Interviewer: Our subject is a patch of strands, loops and a little helix on a CENP-V/GFA domain-containing protein, and a nanobody modelled to cover it.

The target is: MTTETYKGSCHCGAVRFEVRTALTPAGRCNCSLCRRKGALMTPMIDVADVKIVSGEESLTLYQFNTRTAKHYFCKHCGIYPFHQTRKAPNLWRANIGCLDGVDPYALEAGVADGASLSVLEDA

The starting nanobody is: EVQLLESGGGEVQPGGSLRLSCAASGFTFSTYYMSWYRQAPGKQREWVSVIDNRGTTEYAESVKGRFTISRDNAKNTLYLQMSSLRAEDTAVYYCVRLFLPEPGSTDSGNNYWGQGTLVTVKP

How do they meet?

Designer: Every structure and outcome here is computed, and none is measured. Numbering runs sequentially along each chain, with no antibody scheme. The binder's CDR3 loop lies across the target's V47, I52, E56, Y72 and W92. CDR1 reaches the target's K70 and P89, CDR2 also meets P89, and the framework touches neighbouring loops. Each trial is compared with the working design, the best so far.

Interviewer: What does F99Y/P103W/G109V, all in CDR3, do?

Designer: Predicted binding is weaker. F99 sits among the target's V47, V50, I52, F82 and W92, a hydrophobic pocket that may not suit a hydroxyl. P103 grazes the target's L61, and G109's backbone hydrogen bonds to its E56. The variant has no reliable placement, and any of the edits could be responsible.

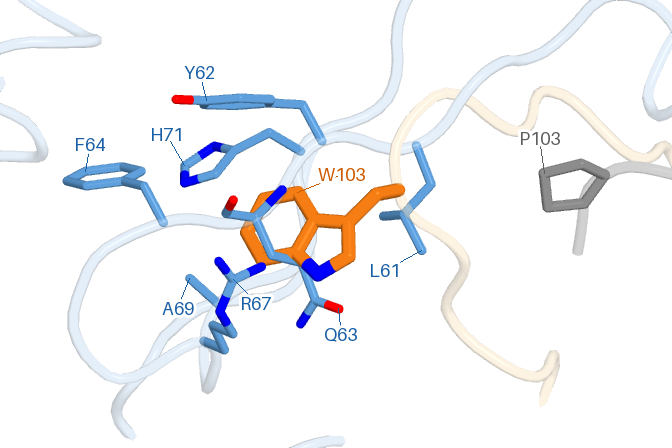
P103W overlaid on the earlier pose near target L61, Y62 and H71, with the old side chain gray, the new one orange and target residues blue. Each close-up shows one of several predicted models, with close polar atoms joined by dashes; some don't hold up in repeat predictions, and the text doesn't count them.

Interviewer: And F99N/G109E?

Designer: It scores below the working design, with no dependable pose. Asparagine offers the pocket a small polar amide in place of a ring, while glutamate would bring negative charge near the target's E56. Either could hurt.

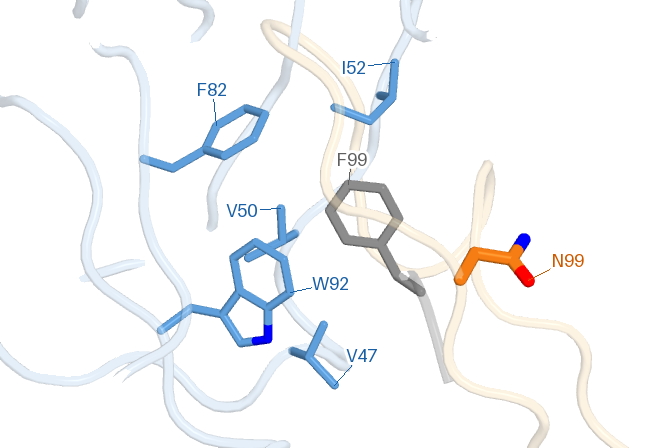
F99N overlaid on the earlier pose among target V47, V50, I52, F82 and W92.

Interviewer: What about F99P/E102F?

Designer: This also weakens predicted binding. Proline cannot reach as far into the pocket, and it constrains the backbone. E102, also in CDR3, only skims the target's E56, L61 and K70. The new contacts are uncertain, so blaming the pocket is an inference.

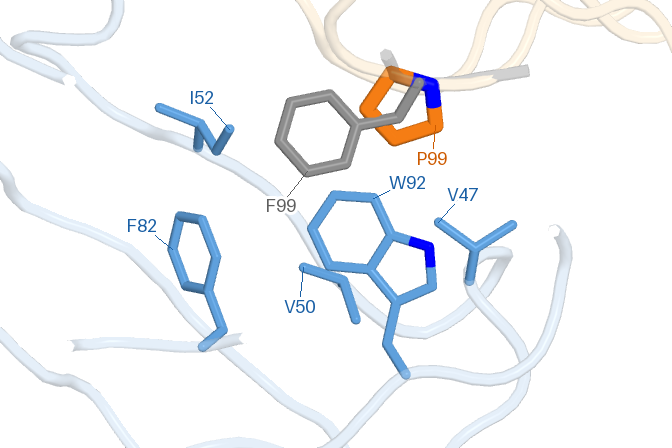
F99P beside target V47, I52, F82 and W92.

Interviewer: How does L100Y fare alone?

Designer: It falls below the working design. This CDR3 leucine rests against the target's K70. Tyrosine could in principle do likewise, but the variant has no clear pose, and the contacts don't explain the loss.

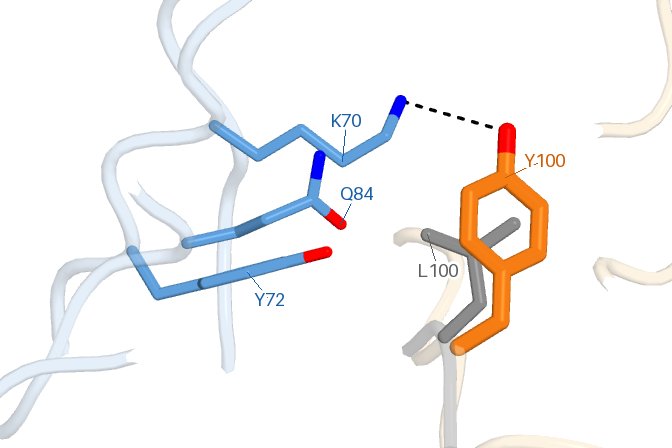
L100Y near target K70, Y72 and Q84.

Interviewer: What happens with N111M, late in CDR3?

Designer: Binding is predicted to be weaker. N111 hydrogen bonds to the backbone of the target's V47. Methionine lacks the amide for that, which may be why no convincing complex emerges.

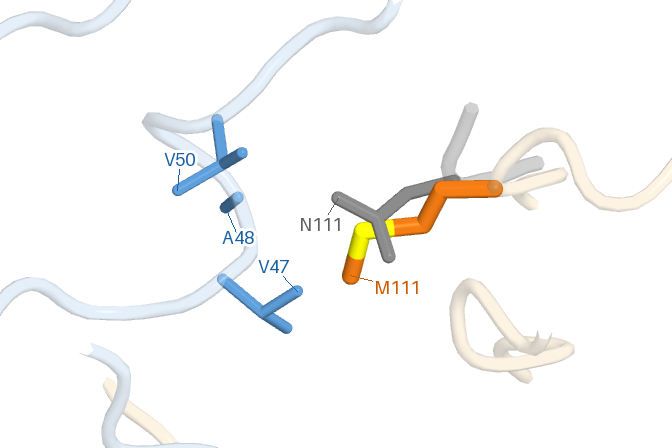
N111M near target V47, A48 and V50.

Interviewer: And N111W?

Designer: That scores below the working design too, again without a trustworthy pose. Both a flexible chain and a bulky ring lose here, suggesting that the small amide's backbone bond matters.

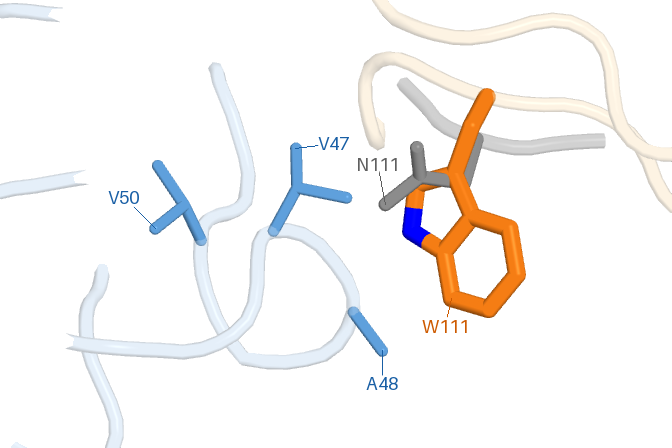
N111W near target V47, A48 and V50.

Interviewer: What does Y33D do in CDR1?

Designer: Predicted binding is far stronger, and this becomes the working design. Tyrosine leans on the target's K70 and P89. Aspartate keeps the P89 contact, forms a salt bridge with K70 and hydrogen bonds to the target's Q84. Pairing with the lysine's positive charge probably drives the gain. Elsewhere, the binder's E102 gains a backbone hydrogen bond to target E56, and N110 settles against target I52.

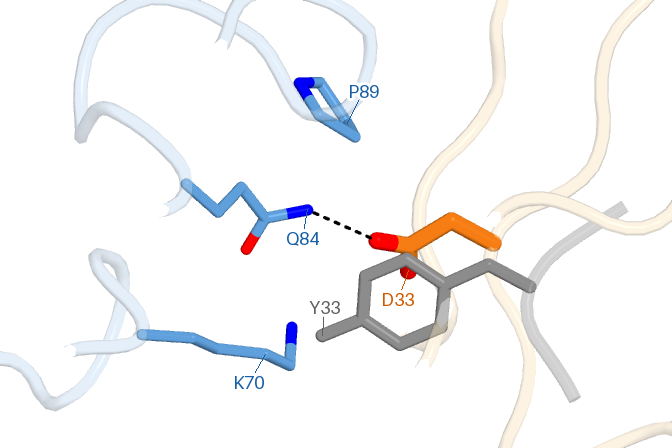
Y33D with target K70, Q84 and P89.

Interviewer: From there, what about D33G/P101L/E102D?

Designer: It scores far below the working design. Glycine gives up the salt bridge and holds no steady contact, and D102 loses the bond to target E56. In CDR3, L101 keeps most of proline's contacts but leaves target I52. The missing charge is a likely cause, though the edits aren't separated.

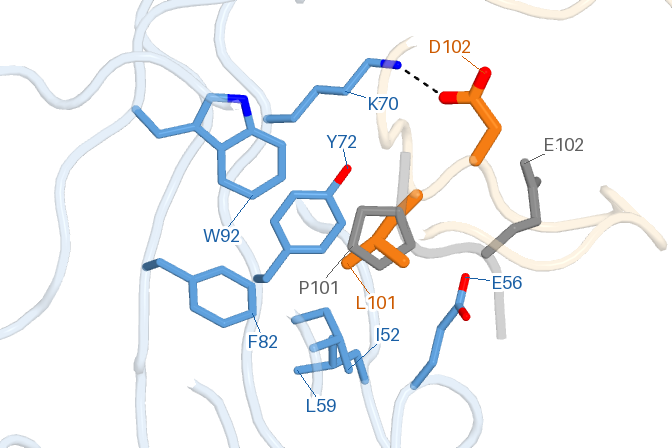
P101L/E102D near target I52, E56, L59 and Y72.

Interviewer: And P101I by itself?

Designer: Modelled binding weakens. Proline touches the target's I52, E56, L59, Y72 and F82, with a backbone hydrogen bond to Y72. Isoleucine touches only L59 and Y72 and loses that bond, while the binder's F99 slips from target V47 and V50. The branched side chain seems to shift this version of the loop.

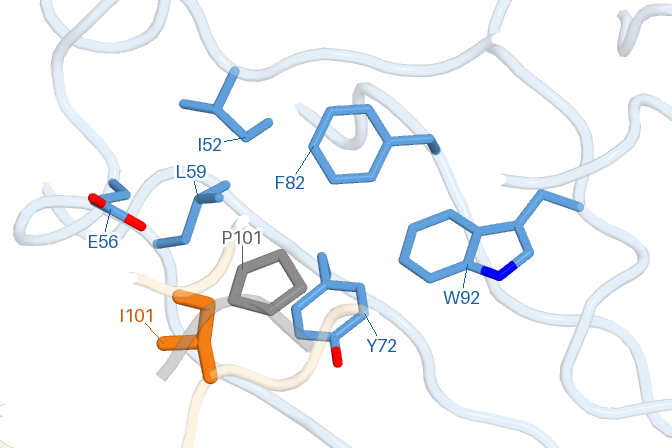
P101I among target I52, E56, L59, Y72 and F82.

Interviewer: What comes of D33F/L100F?

Designer: Much weaker predicted binding, with no reliable pose. Both original residues meet the target's K70. Phenylalanine at 33 cannot form the salt bridge, and two rings might also crowd the lysine.

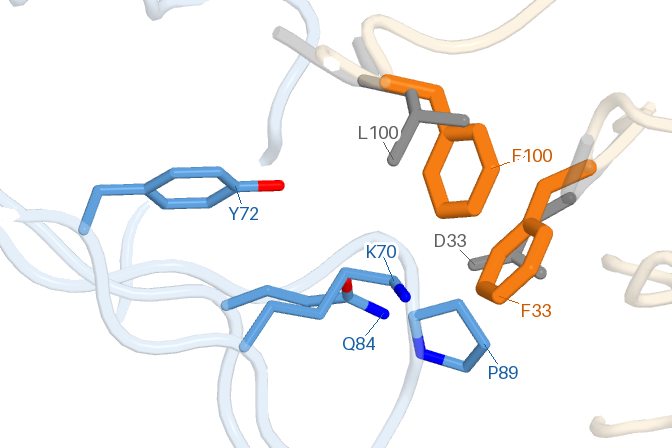
D33F/L100F around target K70, Y72, Q84 and P89.

Interviewer: How about S108D/N110D in CDR3?

Designer: The pair scores far below the working design, and the binder adopts a different pose. N110's hydrogen bond to the backbone of target I52 is gone, and D110 only brushes the target's N65, T66 and R86. Position 108 moves from the fringe of target E56 to bond with target S32 and touch F64, L117 and S118. Repulsion from E56 may disfavor the original placement.

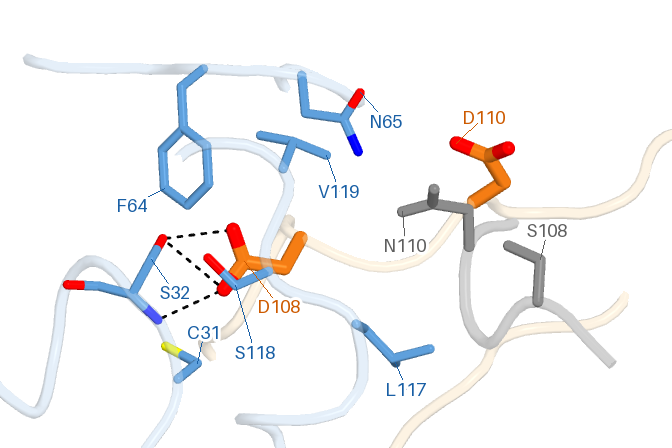
S108D/N110D, with the old binder overlaid on the new pose, near target S32, F64, N65 and L117.

Interviewer: What does P101E give?

Designer: Binding is expected to be far weaker. The variant cannot be placed with confidence, but in the earlier pose glutamate would put a charge among the target's I52, L59 and F82, beside acidic E56. That looks like a poor chemical match.

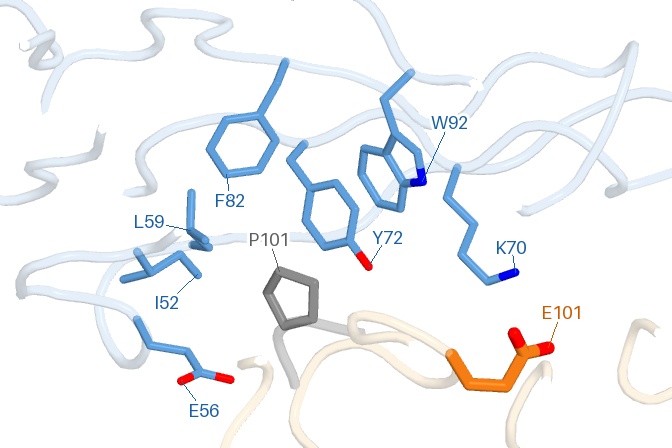
P101E overlaid on the earlier pose near target I52, E56, L59 and Y72.

Interviewer: And P103Y?

Designer: It lands far below the working design, where P103 rests on the target's L59. No dependable complex forms with tyrosine. Proline may hold the turn of CDR3 in shape, or the larger ring may lack room.

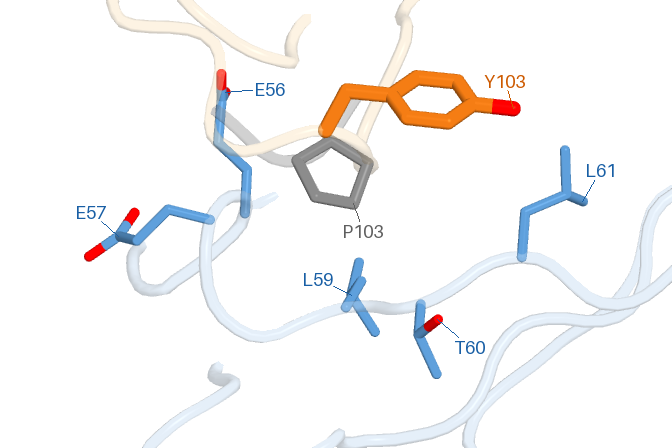
P103Y near target E56, L59 and L61.

Interviewer: What happens with E58T/L100Y?

Designer: Predicted binding is stronger, and both edits join the working design. In CDR2, E58 hardly reaches the target's K87 and A88, whereas threonine sits against A88. Y100 keeps leucine's contact with target K70. The binder's P103 gains target L61, though E102 loses its bond to target E56. Since L100Y alone loses on the starting design, either threonine supplies the gain or tyrosine suits its new surroundings, which include D33.

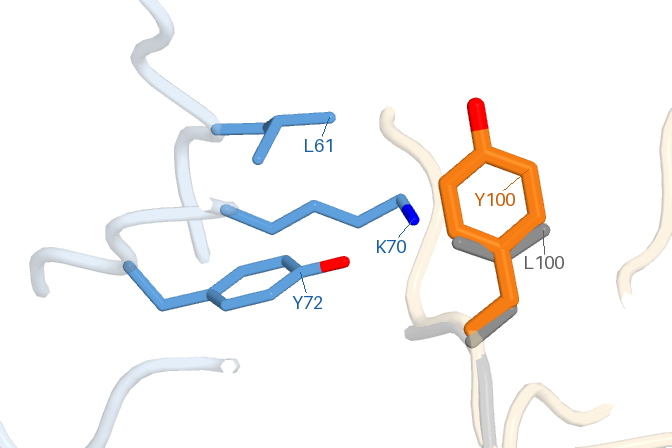
L100Y with target L61, K70 and Y72.

Interviewer: How does T58V/F99T compare?

Designer: It scores far lower, with no credible pose. Valine removes the hydroxyl from the residue touching target A88, while threonine at 99 is short and polar for the hydrophobic pocket. I suspect the pocket more, but this trial cannot decide.

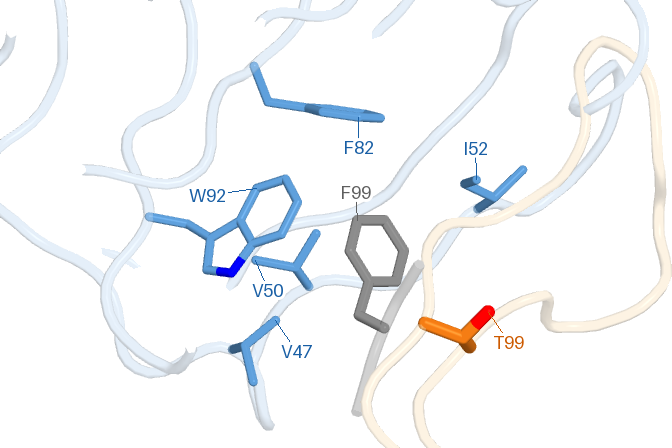
F99T overlaid on the earlier pose among target V47, V50, I52, F82 and W92.

Interviewer: What about F99L/P101I/D107E, all in CDR3?

Designer: This scores above the working design, and all three carry forward. L99 retains the target's V47, V50, I52 and W92, giving up F82. I101 keeps proline's contacts, this time including the backbone bond to target Y72. E107, like aspartate, only grazes target E56, but the binder's S108 and N110 gain hydrogen bonds to E56, and N111 nestles against target V47. Perhaps the smaller leucine makes room for isoleucine, though no single edit can take the credit.

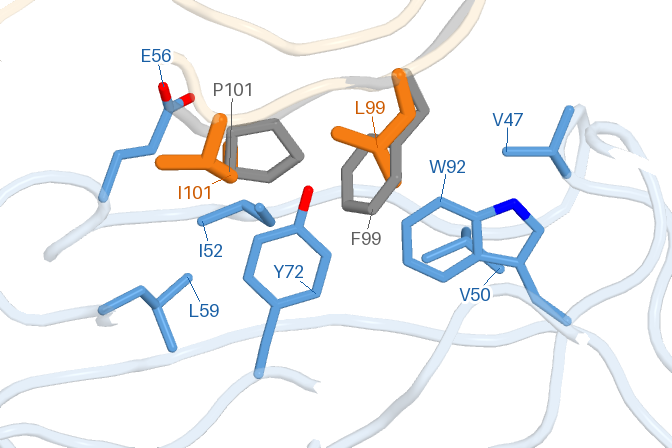
F99L/P101I among target V47, I52, L59, Y72 and W92.

Interviewer: And D33Q/L99F?

Designer: Predicted binding becomes far weaker. Glutamine touches the target's P89 and hydrogen bonds to its Q84, but the salt bridge to K70 is lost. F99 regains target F82 and leaves target V50. The binder's R54 also loses its bonds to the backbone of target T66 and R67. A neutral amide may be no substitute for the charge, although phenylalanine beside I101 could contribute.

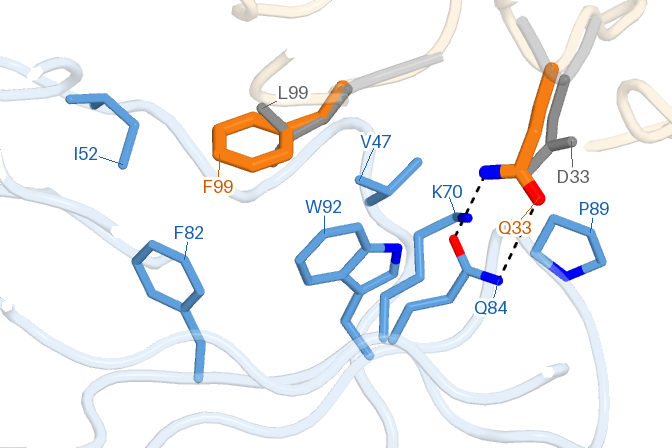
D33Q/L99F with target V47, K70, F82, Q84 and P89.

Interviewer: Which design comes out best overall?

Designer: The one carrying Y33D/E58T/F99L/L100Y/P101I/D107E. It scores far above the start, and its interface is predicted with confidence.

Its sequence is: EVQLLESGGGEVQPGGSLRLSCAASGFTFSTYDMSWYRQAPGKQREWVSVIDNRGTTTYAESVKGRFTISRDNAKNTLYLQMSSLRAEDTAVYYCVRLLYIEPGSTESGNNYWGQGTLVTVKP

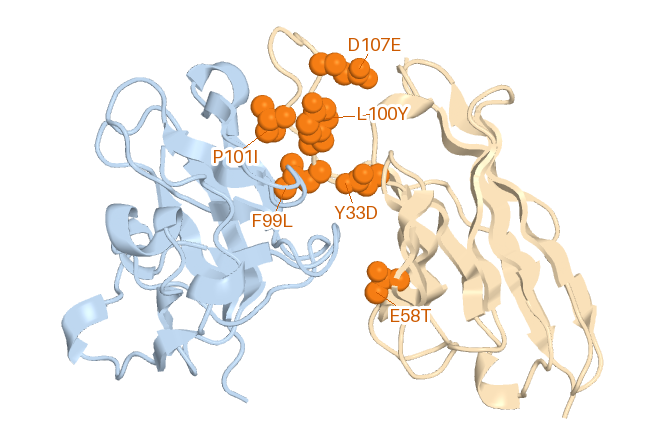
The whole final complex, with the target pale blue, the binder pale orange and side chains that differ from the start as orange spheres.

Interviewer: So what does this target want from a binder?

Designer: The predictions most clearly favor aspartate at binder position 33, paired with the target's K70. That is the only gain traced to a single edit. They also favor a hydrophobic side chain at 99 against the target's V47, V50, I52 and W92, and a nonpolar residue at 101 that preserves the backbone bond to target Y72. Those two seem best chosen together, since both trials pairing I101 with F99 lose, while the one pairing it with L99 gains.

Around that core, they favor keeping the binder's P103, G109 and the asparagines at 110 and 111, which bond to the target's backbone. T58 and Y100 are supported as a pair. The things to avoid are losing the charge at 33, small polar residues or proline at 99, large replacements at 103 or 111, and new acids at 101 or 108 to 110 near the target's E56, though several of these warnings rest on combined edits.